Biochemist: The target is a DUF4253 domain-containing protein from Gammaproteobacteria.

Target sequence: MNEFDIIKEKKTNGANYDLSSEDIINKLIDWNSKYGVSISHVDHNRFEISFTTLPDNLEALAQDIYSFCPDIIEQGYGCLDEMIEMFEESEQLIPDSIKEQIEGVDLNDDGYGLKVLQNVMSKDKKLVLWWD

Starting nanobody, numbered sequentially: QVQLVESGGGLAQAGGSLRLSCAASGRTSNIKMMAWFRQPPGKEREFVAAGTLPSGSTYYADSVKGRFTISRDNAKNTVYLQMNSLKPEDTAVYYCAATYMLGSWDEDYYVYWGQGTQVTVSS

The two are predicted to dock like this:
């Protein structure tokens, strides 16, 4: 029994991208061999991942994560410009946690979500991966 | 702008049930996730449940799994929280919240909030 068998037990998958539970387990085994990973809060289409060690340059890992889990950019970190606009239209302050995530990021850059992802990984060594 | 109005709170006995409603109005086409948060007396606000609009996926805090159910009536732009097997520790102000961004239970990502509705569970 390996440490990722919970993915099978919960039937975690990314069906909207044709990812099975076994595809996810295989990816986690690969990332574990490279970085040391653990998972928590496992549900039917999401989990939290923690990295023990990250490379100094996160660009390749961020691309790998995006290819594996496009939704965290396409419907997540790549949507922060729209969400910030909604805060501003509501005359609300942008929360400090969001300001940290976008630090040094040009939100007019078409690919900014990958830079946000790198900021999040470098600060926390954690992500939530989800397919929806 | 989006407006969220909660209703259905009140007093229940332990083991009882309540059903909360959250009606959304205004520019709702940009909402992709609606969630329930709660603030117990003297504690910080915490995530309870969420439903996504693209797929209808639902998510629950561990403390409420199996007891609470989130659902949506798209025709009415309304999200419900069915709360069964209530416990005194479920006592809190319950807030409906909405956002454009998927995938987060962190309250900082929620732009629109209702006024809250009190739920009190007596032993």
């Amino acid at each position: 029994m390996n440490e990722f068998d919970i993915i099978k037990e919960k039937k975690t998958n990314g069906a909207n991208y044709d990812l099975s539970s076994e595809d996810i387990i295989n990816k986690l085994i690969d990332w574990n061999s490279k970085y040391g990973v653990s998972i928590s809060h496992v549900d039917h289409n999401r989990f939290e991942i923690s990295f023990t060690t990250l490379p100094d340059n996160l660009e390749a890992l961020a691309q790998d994560i995006y290819s594996f889990c496009p939704d965290i950019i396409e419907q997540g970190y790549g949507c922060l410009d729209e969400m910030i606009e909604m805060f501003e239209e509501s005359e609300q302050l942008i929360p400090d946690s969001i300001k940290e995530q976008i630090e040094g990021v040009d939100l007019n850059d078409d690919g900014y979500g990958l830079k946000v992802l790198q900021n999040v990984m470098s600060k926390d060594k954690k992500l939530v991966l989800w397919w929806d | 702008q989006v407006q969220l109005v909660e209703s259905g709170g009140g007093l229940a006995q332990a083991g009882g049930s309540l059903r909360l409603s959250c009606a959304a109005s205004g520019r709702t086409s940009n909402i992709k996730m609606m969630a329930w948060f709660r603030q117990p007396p003297g504690k910080e606000r915490e995530f309870v449940a969420a439903g996504t609009l693209p797929s209808g996926s639902t998510y629950y805090a561990d403390s409420v799994k199996g007891r609470f159910t989130i659902s949506r009536d798209n025709a009415k732009n309304t999200v419900y929280l069915q709360m069964n097997s209530l416990k005194p520790e479920d006592t809190a102000v319950y807030y409906c919240a909405a956002t454009y961004m998927l995938g987060s239970w962190d309250e900082d990502y929620y732009v629109y909030w209702g006024q809250g509705t009190q739920v009190t569970v007596s032993s």

Structural biologist: The complexes are computed models, so every structure and binding outcome here is a prediction rather than a measurement.

Biochemist: The first round changes the binder with Thr52Val and Tyr112Leu. What happens?

Structural biologist: Thr52, in CDR2, hydrogen-bonds to the target's Asp132, and Tyr112, in CDR3, rests against the target's Met86. Computed binding is essentially unchanged, so the starting design remains the reference, our best so far. Leu112 has no steady contact, and Val52 touches Asp132 without bonding. The binder's Ser57 picks up a bond to that aspartate, perhaps compensating.

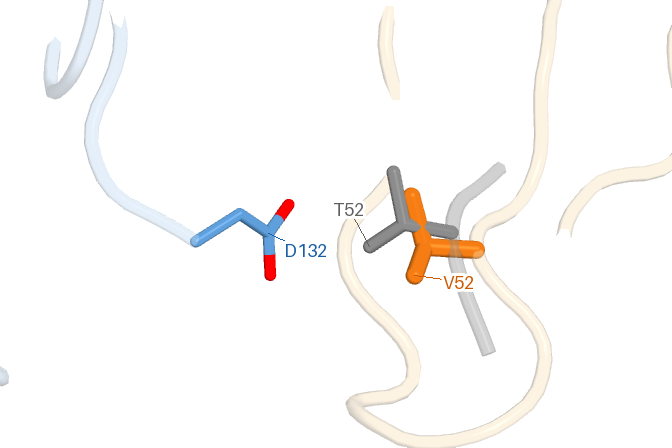
Thr52Val beside the target's Asp132, with the old side chain gray, the new one orange and target residues blue. Here and below, any dashes link polar atoms that lie close in one sampled model; a bond that most other predictions lack is treated as absent in the text.

Biochemist: What about Thr52Gln with Tyr59Leu?

Structural biologist: Alongside Thr52's bond to Asp132, CDR2's Tyr59 lies across the target's His44, Asn45 and Arg46 and hydrogen-bonds to Asn45 and Asp132. The calculation has no real preference, and the reference stands. Gln52 preserves the Asp132 bond, while Leu59 retains only Arg46, suggesting that the tyrosine's other contacts are dispensable in this pairing.

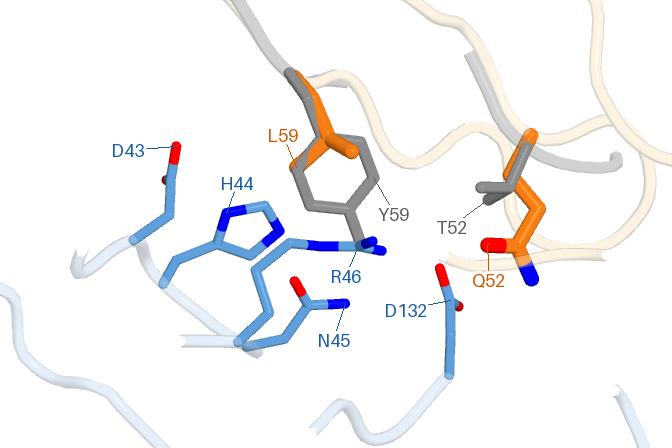
Thr52Gln and Tyr59Leu with the target's Asp43 through Arg46 and Asp132.

Biochemist: And Trp105Leu, in CDR3?

Structural biologist: Trp105 leans on Arg46, in a target strand. Predicted binding holds level, so we keep tryptophan. Leucine reaches the same arginine, so a large ring seems unnecessary there.

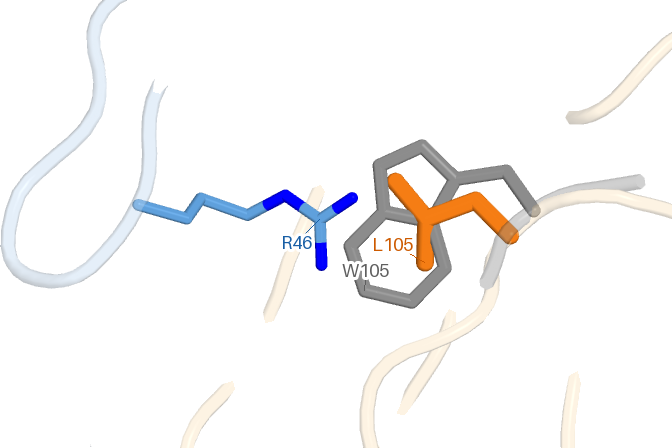
Trp105Leu next to the target's Arg46.

Biochemist: How do Asp108Asn and Tyr110Lys fare together?

Structural biologist: Both are in CDR3. Asp108 touches the target's Pro95 and hydrogen-bonds to Ser97, while Tyr110 only grazes Phe87. The pair is predicted to impair binding severely and is dropped. The nanobody adopts a different pose, with Lys110 meeting Gln75 and Trp130 and forming a salt bridge to Asp132, and Asn108 hardly engaged. Swapping negative charge for positive may upset the original arrangement, but neither change can be blamed individually.

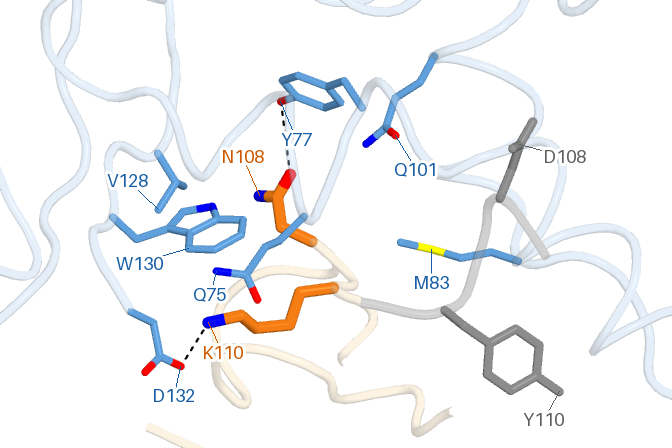
Asp108Asn and Tyr110Lys, with the old binder laid onto the new pose, near target residues including Gln75, Trp130 and Asp132.

Biochemist: What does Trp105Phe do?

Structural biologist: It again replaces the tryptophan lying against Arg46. Computed binding goes up, and this becomes the reference. Phe105 keeps that contact, and the binder's Leu102 now reaches Asp132. A compact ring may suit arginine's flat, charged end better than leucine does while fitting more easily than tryptophan, though the contacts alone don't establish that.

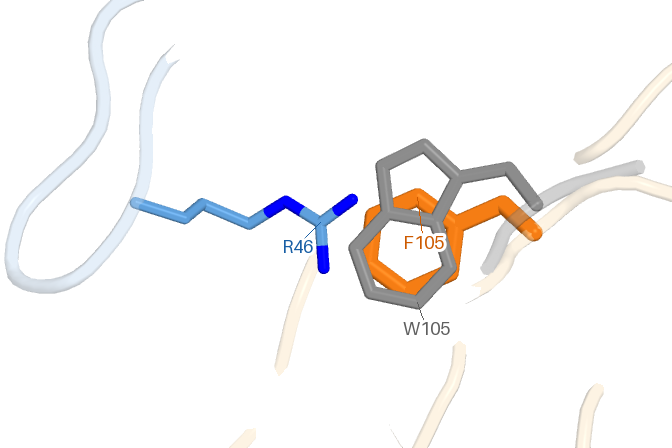
Trp105Phe next to the target's Arg46.

Biochemist: With Phe105 in place, what about Tyr112Phe?

Structural biologist: In this reference, Tyr112 just brushes Met86. The change makes no appreciable difference to predicted binding and isn't kept. Phenylalanine sits more firmly against the methionine, but as the earlier leucine also suggests, this position seems to contribute little.

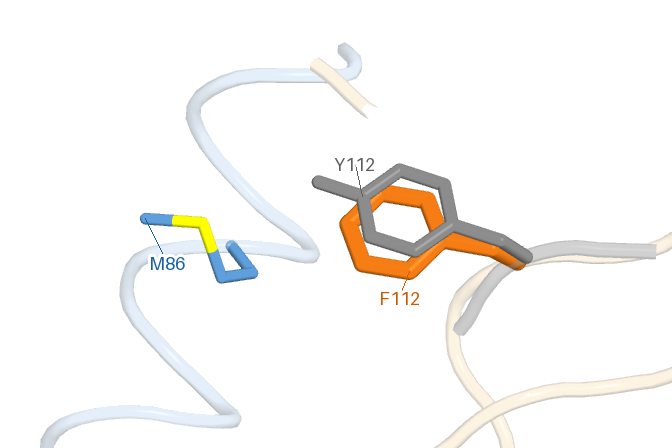
Tyr112Phe beside the target's Met86.

Biochemist: And Val111Trp?

Structural biologist: CDR3's Val111 nestles among Met83, Met86 and Phe87 on a target helix, and its backbone hydrogen-bonds to Gln92. The calculation strongly disfavors tryptophan, so valine stays. Trp111 still touches Met83 and Phe87 but loses Met86 and the backbone bond. Its bulk probably pushes the main chain away from this hydrophobic patch.

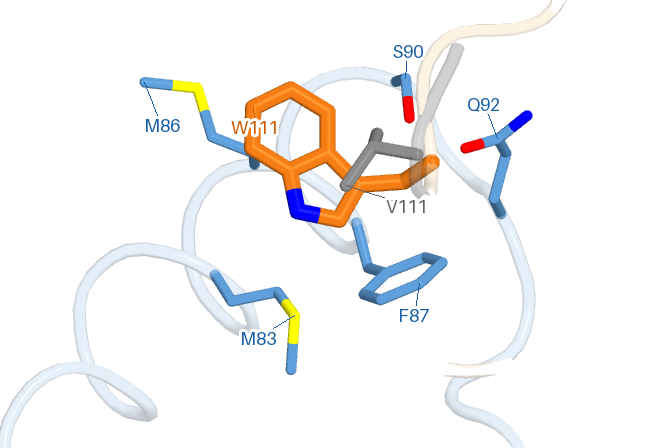
Val111Trp among the target's Met83, Met86, Phe87, Ser90 and Gln92.

Biochemist: What comes of Leu102Pro?

Structural biologist: Leu102, in CDR3, makes a backbone-to-backbone hydrogen bond with the target's Gln75 and contacts Gln75, Trp130 and Asp132. Computed binding goes down, and we discard the change. Pro102 remains against Gln75 and Trp130, but the backbone bond and the Asp132 contact disappear. Proline has no amide hydrogen and restricts the loop's shape, either of which could explain the lost bond.

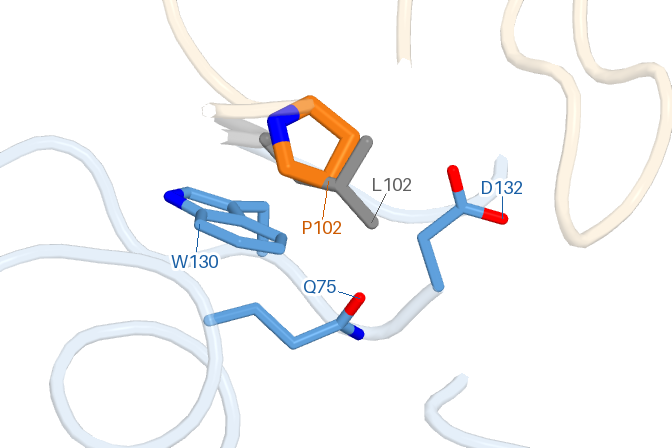
Leu102Pro with the target's Gln75, Trp130 and Asp132.

Biochemist: Next door, how about Gly103Asp?

Structural biologist: Gly103 hydrogen-bonds to Arg46 through its backbone. Aspartate is predicted to impair binding, so glycine remains. Asp103 touches and hydrogen-bonds to Trp130, but the Arg46 bond is gone, with no salt bridge to replace it. The loop may need glycine's flexibility or small size here.

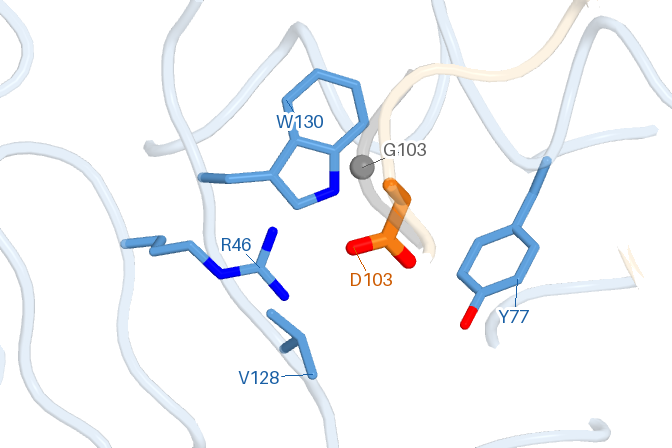
Gly103Asp near the target's Arg46, Tyr77, Val128 and Trp130.

Biochemist: What happens with Tyr100Phe?

Structural biologist: CDR3's Tyr100 lies along the target helix at Glu82, Met83 and Met86. Computed binding barely moves, leaving the reference as it is. Phe100 holds on to Met86 alone, so the hydroxyl and the broader contact appear to add little.

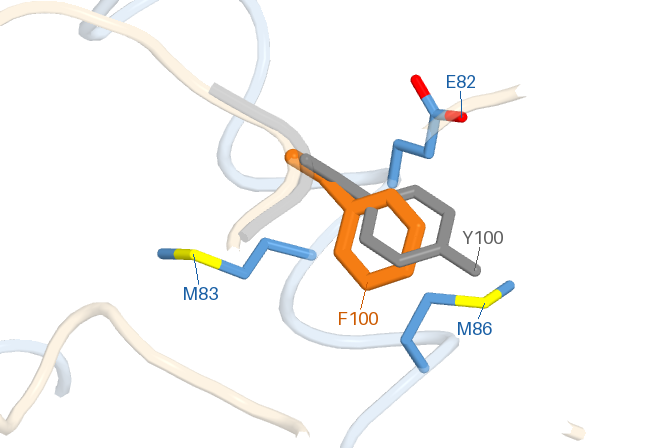
Tyr100Phe beside the target's Glu82, Met83 and Met86.

Biochemist: And Leu102Thr?

Structural biologist: This replaces the leucine that meets Gln75, Trp130 and Asp132 and bonds to Gln75's backbone. It is predicted to improve binding and joins Phe105 in the reference. Thr102 retains the backbone bond that proline loses and adds hydrogen bonds to Gln75 and Trp130. Its hydroxyl probably satisfies polar groups that leucine can only cover. Elsewhere, the binder's Asn30 and Pro54 gain contacts, while Tyr59 gives up its bond to Asp132.

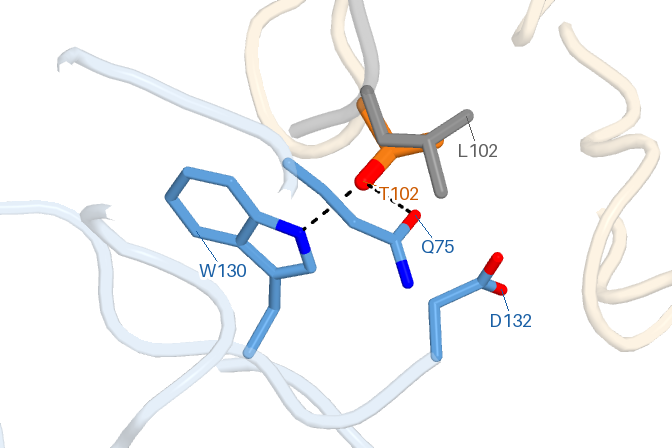
Leu102Thr with the target's Gln75, Trp130 and Asp132.

Biochemist: What about Tyr110Val?

Structural biologist: Tyr110 has only a glancing contact with the target's Phe87. Valine is disfavored by the calculation and isn't adopted. It is just as marginally engaged, so its own contacts don't explain the result. The binder's Val111 loses Phe87 and Asn30 loses Glu82, hinting that the tyrosine supports the shape of the binding loops.

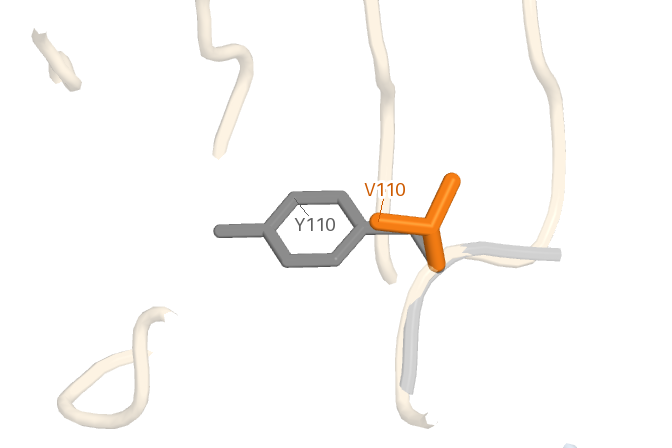
Tyr110Val, with no target residue close enough to be drawn.

Biochemist: In CDR2, what does Ser57Asn do?

Structural biologist: Ser57 now hydrogen-bonds to the target's Asn45 and Asp132. Predicted binding stays about the same, and serine is retained. Asn57 keeps those partners and adds His44, while the binder's Ser55 shifts its bond to Asp132's backbone. This looks like a reshuffling of polar contacts without net benefit.

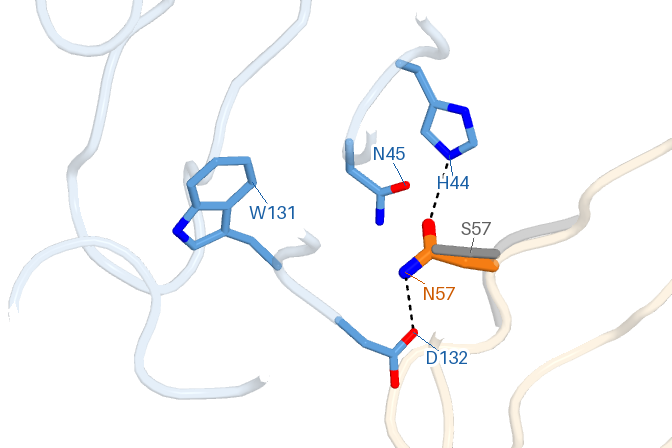
Ser57Asn among the target's His44, Asn45, Trp131 and Asp132.

Biochemist: How about Ser55Tyr with Thr102Ile?

Structural biologist: Ser55, in CDR2, touches and hydrogen-bonds to Asp132, and Thr102 bonds to Gln75 and Trp130. Computed binding goes down sharply, so neither change is kept. Tyr55 bonds to Asp132 through the backbone instead. Ile102 preserves the backbone link to Gln75 but loses threonine's other hydrogen bonds. That fits a role for the hydroxyl, although tyrosine's bulk could also be responsible.

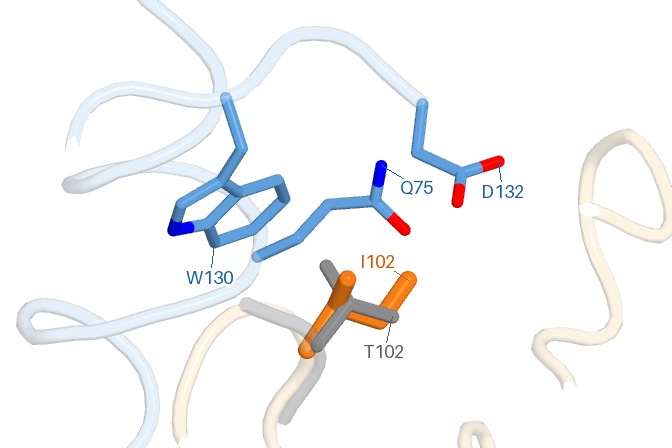
Thr102Ile with the target's Gln75, Trp130 and Asp132.

Biochemist: And Met101Val with Ser104Leu?

Structural biologist: Within CDR3, Met101 contacts the target's Gly76 and Met83, while Ser104 scarcely reaches Arg46. The calculation favors the pair, making it the new reference. Val101 keeps only Gly76, the binder's Tyr100 takes up contact with Met83, and Leu104 settles against Tyr77 and Trp130. Covering those aromatic rings with a hydrophobic side chain is a plausible gain, but neither change is tested alone.

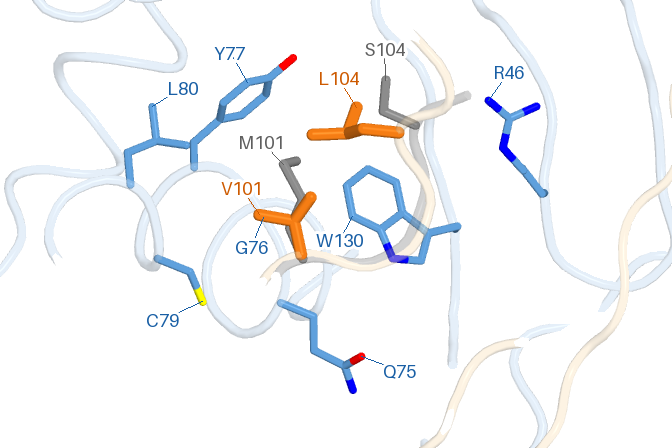
Met101Val and Ser104Leu near target residues including Arg46, Gly76, Tyr77 and Trp130.

Biochemist: Which design is best overall?

Structural biologist: That last one, carrying Met101Val, Leu102Thr, Ser104Leu and Trp105Phe. Its modeled interface is confident, and it is predicted to bind far better than the starting nanobody.

Final sequence: QVQLVESGGGLAQAGGSLRLSCAASGRTSNIKMMAWFRQPPGKEREFVAAGTLPSGSTYYADSVKGRFTISRDNAKNTVYLQMNSLKPEDTAVYYCAATYVTGLFDEDYYVYWGQGTQVTVSS

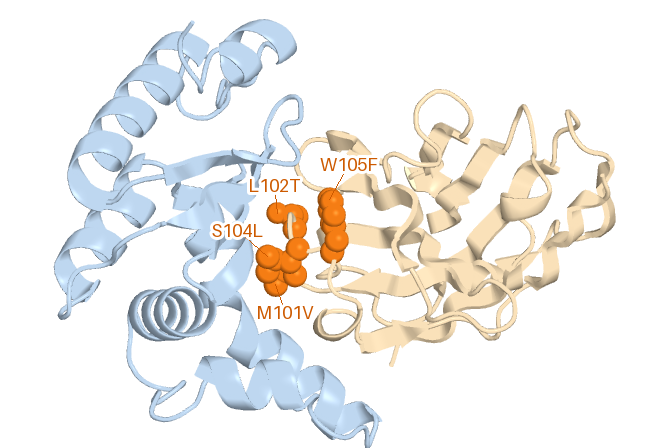
The whole final complex, with the target pale blue, the binder pale orange and side chains that differ from the start as orange spheres.

Biochemist: So what does this target want from a binder?

Structural biologist: CDR3 carries most of the modeled interface. The predictions favor a small hydrogen-bonding residue, threonine, at binder position 102 against the target's Gln75 and Trp130, glycine at 103, and phenylalanine at 105 against Arg46. They also favor valine at 101 paired with leucine at 104, which covers Tyr77 and Trp130.

Along the target's helices, compact Val111 suits Met86 and Phe87. The binder's Tyr109, never varied, meets Leu80, Met83, Ile98 and Gln101, and Asp108 bonds to Ser97. CDR2 supplies polar partners for Asn45 and Asp132, while CDR1's Arg27, also untested, forms a salt bridge with Glu89. Binder positions 52, 57, 59, 100 and 112 tolerate the substitutions tried, without predicted gain.

The predictions argue against proline at 102, aspartate at 103 and tryptophan at 111, all of which cost backbone hydrogen bonds. They also disfavor the pairs Asp108Asn with Tyr110Lys and Ser55Tyr with Thr102Ile, as well as shrinking Tyr110 to valine, even though that tyrosine hardly meets the target.